Biochemist: What is the target, and where is the site?

Structural biologist: It is a FadR-family DNA-binding transcriptional regulator from Actinomycetes, possibly just one domain of it. The site combines helices and loops, including the chain's C-terminal tail. Nothing here is measured: structures and outcomes alike are computed.

Biochemist: The target sequence is: MKYRSRIGSGLYERVVEILGQEIINGEIPVGGLVFADQLCERLGVSRSVVRESIRTLSSMGLVEARPQVGTRVQPSSNWDLLNPYVVKWRSQGPDYVHQMKELLELRLGIEQAAARLAAERIAPGDAAGLLETANGMKRALEKKDTRGFFDADAAFHRLLLEGTENAVIAQLADTIGAALEVRGGDTRPVMHAMSEKAVEHHVALAQALVDGDSAKAQAEALLLVEGTLKEFSNLPGE

Our starting minibinder has 77 residues: MEKLKITKEHAYSMIHHAAVLYKKGKLSEEDYKELKELFLEAAKTGDKKPLLEFFEKAAKEGKNPQLKFLERLLERR

Folding the sequences together gives this model.
Amino acid sequence: MKYRSRIGSGLYERVVEILGQEIINGEIPVGGLVFADQLCERLGVSRSVVRESIRTLSSMGLVEARPQVGTRVQPSSNWDLLNPYVVKWRSQGPDYVHQMKELLELRLGIEQAAARLAAERIAPGDAAGLLETANGMKRALEKKDTRGFFDADAAFHRLLLEGTENAVIAQLADTIGAALEVRGGDTRPVMHAMSEKAVEHHVALAQALVDGDSAKAQAEALLLVEGTLKEFSNLPGE
Amino acid sequence: MEKLKITKEHAYSMIHHAAVLYKKGKLSEEDYKELKELFLEAAKTGDKKPLLEFFEKAAKEGKNPQLKFLERLLERR
Repeated sequence: MKYRSRIGSGLYERVVEILGQEIINGEIPVGGLVFADQLCERLGVSRSVVRESIRTLSSMGLVEARPQVGTRVQPSSNWDLLNPYVVKWRSQGPDYVHQMKELLELRLGIEQAAARLAAERIAPGDAAGLLETANGMKRALEKKDTRGFFDADAAFHRLLLEGTENAVIAQLADTIGAALEVRGGDTRPVMHAMSEKAVEHHVALAQALVDGDSAKAQAEALLLVEGTLKEFSNLPGE
Repeated sequence: MEKLKITKEHAYSMIHHAAVLYKKGKLSEEDYKELKELFLEAAKTGDKKPLLEFFEKAAKEGKNPQLKFLERLLERR
């Protein structure tokens, strides 16, 4: 699965996307049965496409198929919450704010570590690329380009995690990216606003990586994520 | 008492979900705008009673099945 959840040209990918979204949103409730024949008819696809799609969803913990019992939607405690598809589906449904807060709590620790490692390991060209991405956020802010701002923010964090040369940390780039890209899309939630302070933190972090200053990079990553978390604590409606 | 309360977190998640449905063509512009205003007010007050009244009216009028789904989500969360 790619960093961004995309419906490819194949029927398999489309069925996975439709069913995954329906399960995550509760349109097919926990404990509910998924009937292959009904899916074939409803979605206009073969049994083998449905079977493969169910196998994929099962690998994500969303369903369980048992002989002679059927395919049953699993409780959320079984779901692979770090899977980028699951993150994307949750980002497009009723768990959006809750998931964003959960991921910010993870980011508090992980991005500090990523910043410290990347300051020692990132190629100079990639560090320059991070700085250019942060400057891209600044230009988007000046143009009031919301989509450009949040797309650059998502790209920044992906590059940071990938710049660690730590394969485990880099794998989280797809997970975190799946959540962050929603902020710049056509359905941007009303609680997200462009922030000059966010730009300052991104530039400072990127500059620390250019300078190879691991302690400063770690400190700036903490300030960046804490600032975002504080913004979520002050949701509009005051 | 608890049945009539909603958190800011839940209200903003529901606004987001309604926006997604609108962009996918599953919710009319009129219903989306009204729901957004109702959820914003609910986030401010913590009171979801106006939302429940909206959904009751929609059900009586036999409107869009997506509204019944949204009502179910409101009551679960």

Each design alters the incumbent, the best binder so far. What do the swaps I15→Y and H17→F in helix 1 do?

Structural biologist: Together they are computed to be strongly favorable, and this design becomes the incumbent. The starting binder has no reliably predicted placement, whereas F17 now rests against the target's N25, G93 and P94. Binder Y15 makes no consistent contact. That suggests a role for F17, but the paired swaps cannot be credited separately.

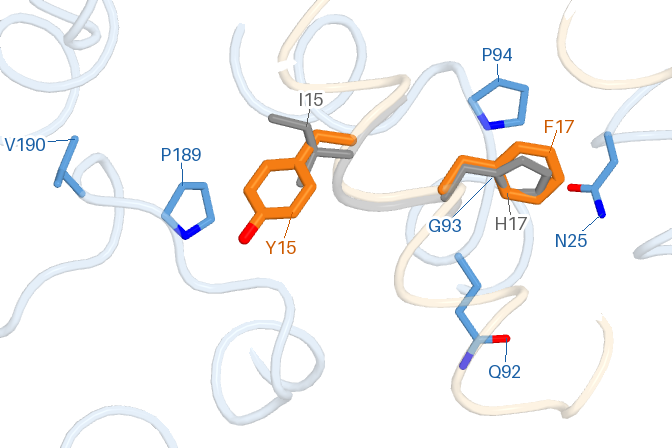
H17→F and I15→Y, with old side chains in gray, new ones in orange, and target residues including N25, G93, P94 and P189 in blue. Each close-up shows one of several predicted models, with close polar atoms joined by dashes; the description keeps to bonds found in a majority of the models.

Biochemist: What about E9→Y in helix 1 with A43→K in helix 2?

Structural biologist: The calculation disfavors the pair, so the incumbent stays. Binder position 9 keeps touching target V97 but trades its salt bridge to K101 for contact with L235. A43 only grazes target P236 and G237, while K43 hydrogen-bonds to the L235 backbone. Binder Y12 also loses its hydrogen bond to P236. Either swap could be responsible.

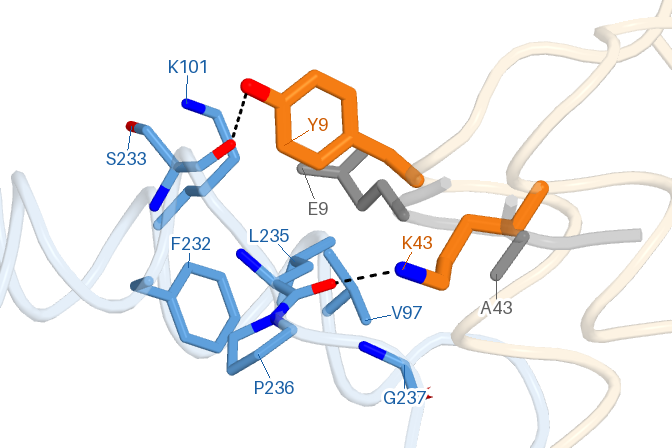
E9→Y and A43→K with target V97, K101, L235, P236 and G237.

Biochemist: And H16→F, in helix 1?

Structural biologist: It is computed to be unfavorable and is dropped. Histidine hydrogen-bonds to the target's S91 backbone and lies against Y96 and T187. Phenylalanine meets Y96 and P189, but its ring cannot form that bond, which probably explains the cost.

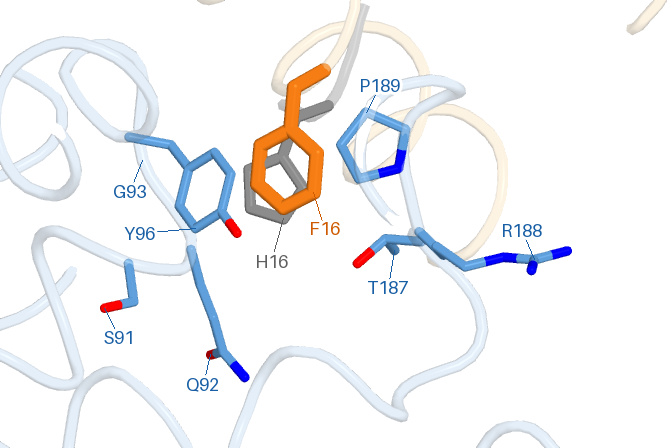
H16→F with target S91, Y96, T187 and P189.

Biochemist: How does F69→E in helix 4 fare?

Structural biologist: It is disfavored, so F69 stays. The ring covers target N25, G26 and E27, while glutamate reaches only E27, bonding to its backbone. Reduced packing and neighboring negative charges may outweigh that hydrogen bond.

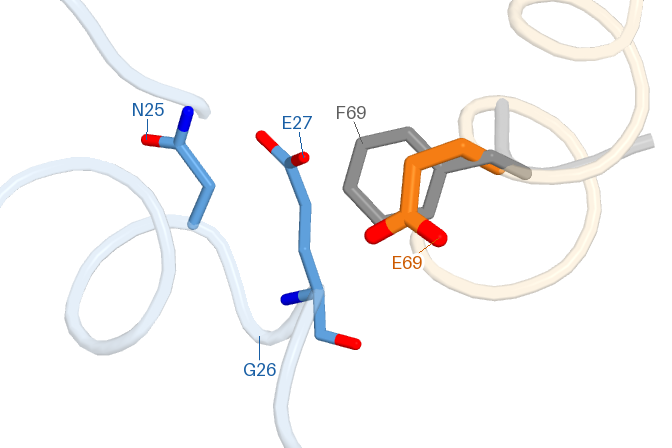
F69→E beside target N25, G26 and E27.

Biochemist: What happens with K23→E in helix 1?

Structural biologist: The calculation favors it, and it joins the incumbent. Lysine has no stable partner, but glutamate forms a hydrogen bond with target T187 and a salt bridge with R188. Binder H16, A19 and Y22 also gain contacts with this loop. A negative charge plausibly suits the arginine where a positive one would be repelled.

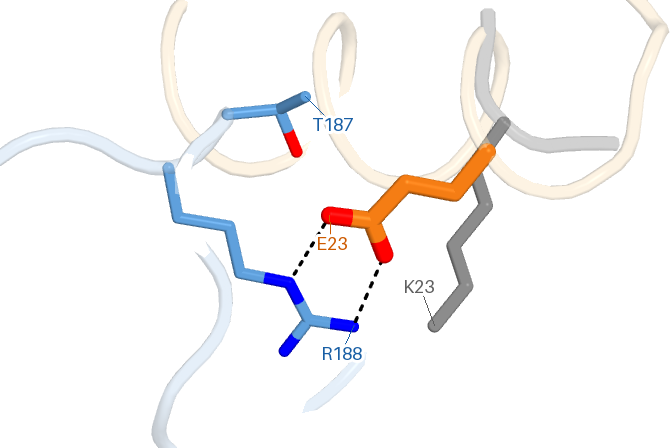
K23→E beside target T187 and R188.

Biochemist: And F17→N, in the same helix?

Structural biologist: That is computed to be strongly unfavorable, and F17 is kept. Asparagine bonds to the target's G93 backbone but gives up packing against N25 and P94. Binder F69 also loses N25 and G26. With position 17 changed alone, the inference is that its large ring supports this whole patch.

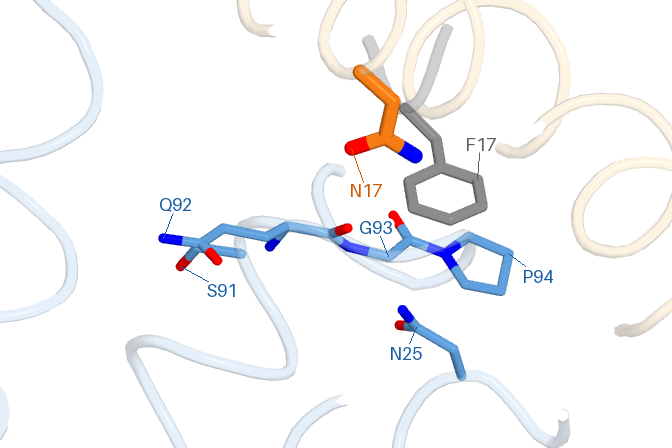
F17→N with target N25, G93 and P94.

Biochemist: What does F69→Y do in helix 4?

Structural biologist: It is disfavored by the calculation and left behind. Tyrosine adds a hydrogen bond to the target's N25 backbone and still touches N25 and E27, but loses G26. As with glutamate, a polar group seems a poor trade for covering all three residues.

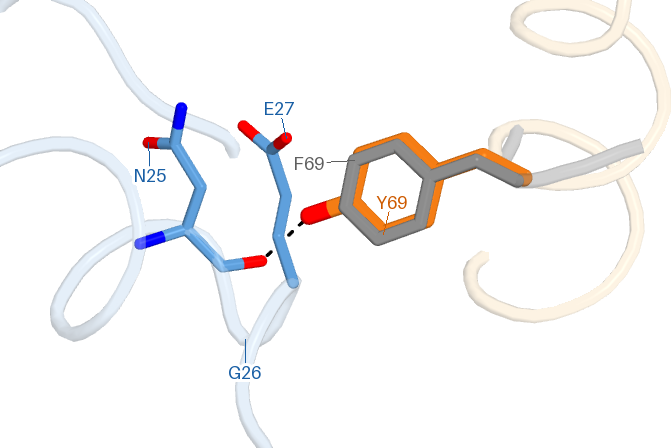
F69→Y beside target N25, G26 and E27.

Biochemist: Suppose A43→V in helix 2 comes with L73→M in helix 4?

Structural biologist: The combination is computed to be unfavorable, so neither is kept. Valine turns a glancing contact with target G237 into packing, and methionine meets target P94 as leucine does. Binder Y12 gains contact with V97 but loses its bond to the P236 backbone. That loss may matter, though neither swap is isolated.

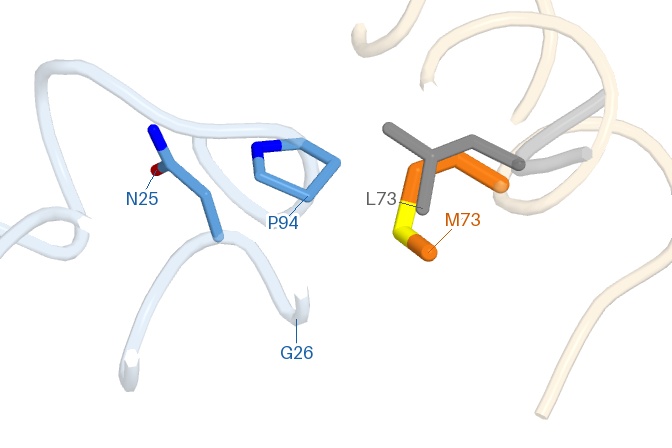
L73→M with target N25, G26 and P94.

Biochemist: How about H16→T in helix 1?

Structural biologist: The calculation strongly disfavors it, and H16 stays. Threonine retains target Y96 and P189 but loses R188, M191 and the S91 hydrogen bond. Both replacements for histidine forfeit that bond, and threonine's shorter reach probably adds to the penalty.

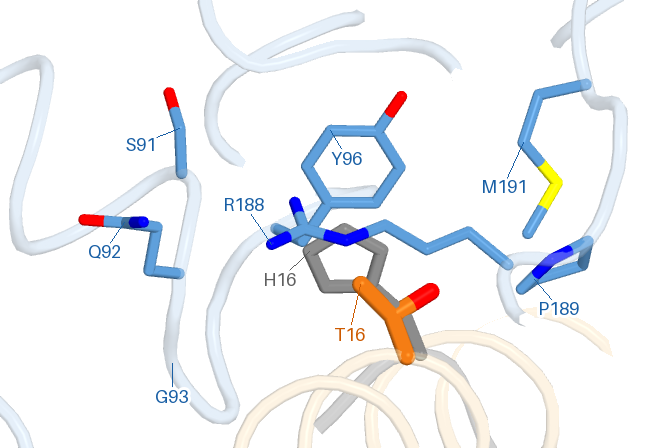
H16→T among target S91, Y96, R188, P189 and M191.

Biochemist: And S13→V, one helical turn away?

Structural biologist: It is computed to be highly unfavorable and is discarded. Serine hydrogen-bonds to the target's V97 backbone, whereas with valine the binder can no longer be placed reliably. Losing the hydroxyl or crowding the backbone with a branched side chain could each be the cause.

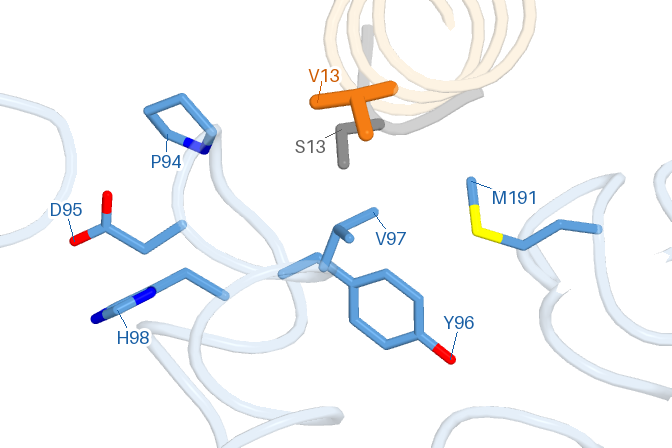
S13→V with target P94, D95, Y96, V97 and H98.

Biochemist: What comes of R72→H in helix 4?

Structural biologist: The computed effect is about neutral, so the incumbent stands. Arginine only brushes target G26 and E27, and histidine finds no lasting contact, so there seems little to lose.

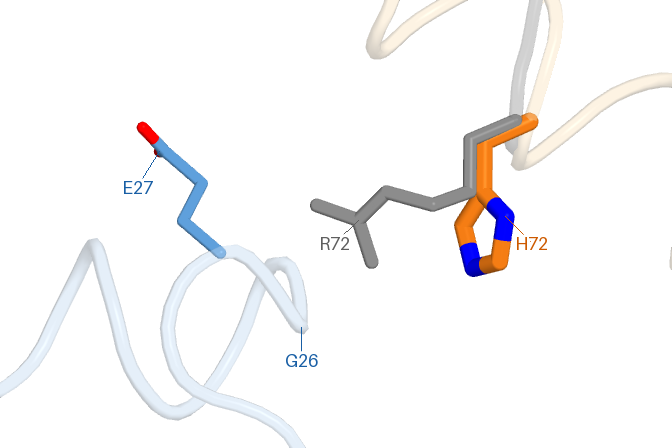
R72→H near target G26 and E27.

Biochemist: And K44→L in helix 2?

Structural biologist: This design is disfavored and set aside. Both side chains touch target G237. Binder Y12 loses contact with target P189, but the contacts offer no clear explanation.

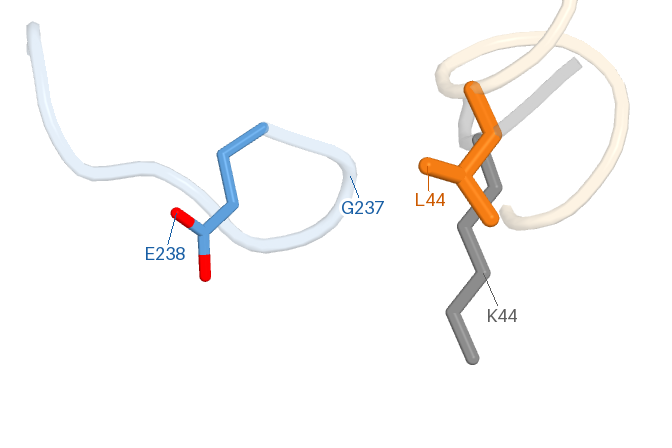
K44→L near target G237 and E238.

Biochemist: What about F69→L in helix 4?

Structural biologist: Leucine is favored by the calculation and enters the incumbent. It covers target N25, G26 and E27 just as phenylalanine does, so the contacts alone do not explain the gain. Given the glutamate and tyrosine results, a compact nonpolar side chain may simply fit best.

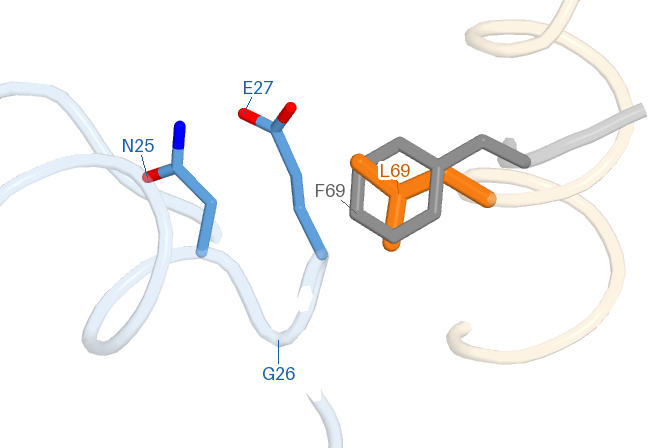
F69→L beside target N25, G26 and E27.

Biochemist: How does R76→K fare, in the binder's terminal loop?

Structural biologist: The calculation finds essentially no change, and R76 stays. Lysine loses the salt bridge to target D95 and gains no partner, suggesting that this bridge contributes little.

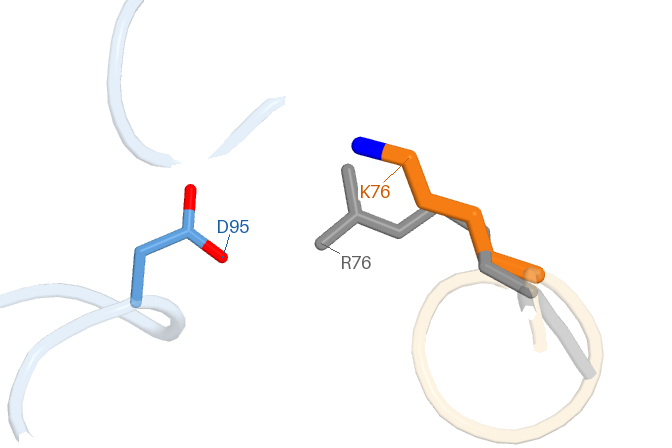
R76→K near target D95.

Biochemist: And E9→F with Y15→Q, both in helix 1?

Structural biologist: They are computed to be unfavorable together, and neither is adopted. F9 touches target V97 and F232 but lacks glutamate's H98 contact and K101 salt bridge. Q15 meets target P189 as tyrosine does, while binder Y12 and A19 lose contacts with that loop. Both designs with an aromatic at position 9 break the bridge, but each includes another swap, so the cause remains uncertain.

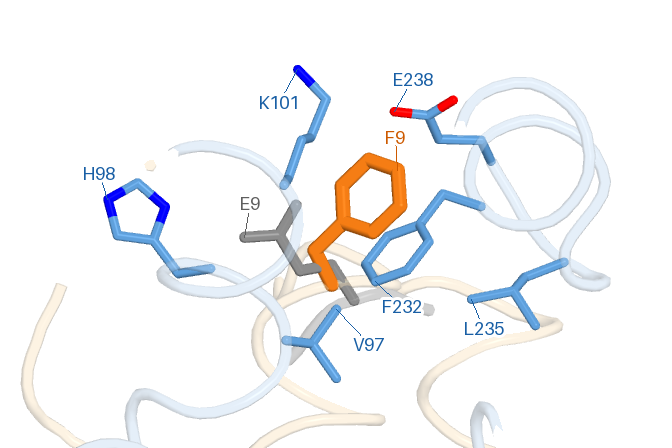
E9→F with target V97, H98, K101 and F232.

Biochemist: Which design comes out best overall?

Structural biologist: The one carrying I15→Y, H17→F, K23→E and F69→L. It is strongly favored over the start, with a confidently predicted interface. Its sequence is: MEKLKITKEHAYSMYHFAAVLYEKGKLSEEDYKELKELFLEAAKTGDKKPLLEFFEKAAKEGKNPQLKLLERLLERR

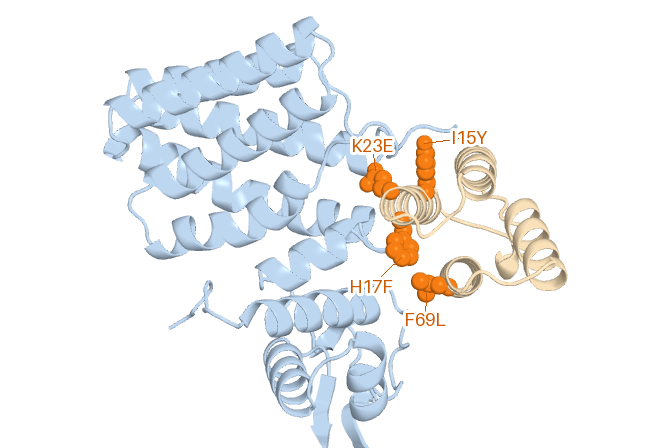
The final complex, with the target in pale blue, the binder in pale orange, and side chains that differ from the start as orange spheres.

Biochemist: So what does this target want from a binder?

Structural biologist: The predictions favor an interface carried mainly by helix 1. They prefer a small hydroxyl side chain at binder position 13 and histidine at 16, bonding to the target backbone at V97 and S91 respectively. They also favor a nonpolar ring at 17 against target N25, G93 and P94, and an acid at 23 facing R188. On helix 4, leucine is preferred at 69. Binder E9's salt bridge and Y12's bond to target P236 look worth preserving, on less direct evidence, while positions 72 and 76 tolerate the swaps tried.

The calculations argue against valine at 13, phenylalanine or threonine at 16, leucine at 44, and polar replacements at 17 or 69, where a new hydrogen bond does not appear to repay the lost packing.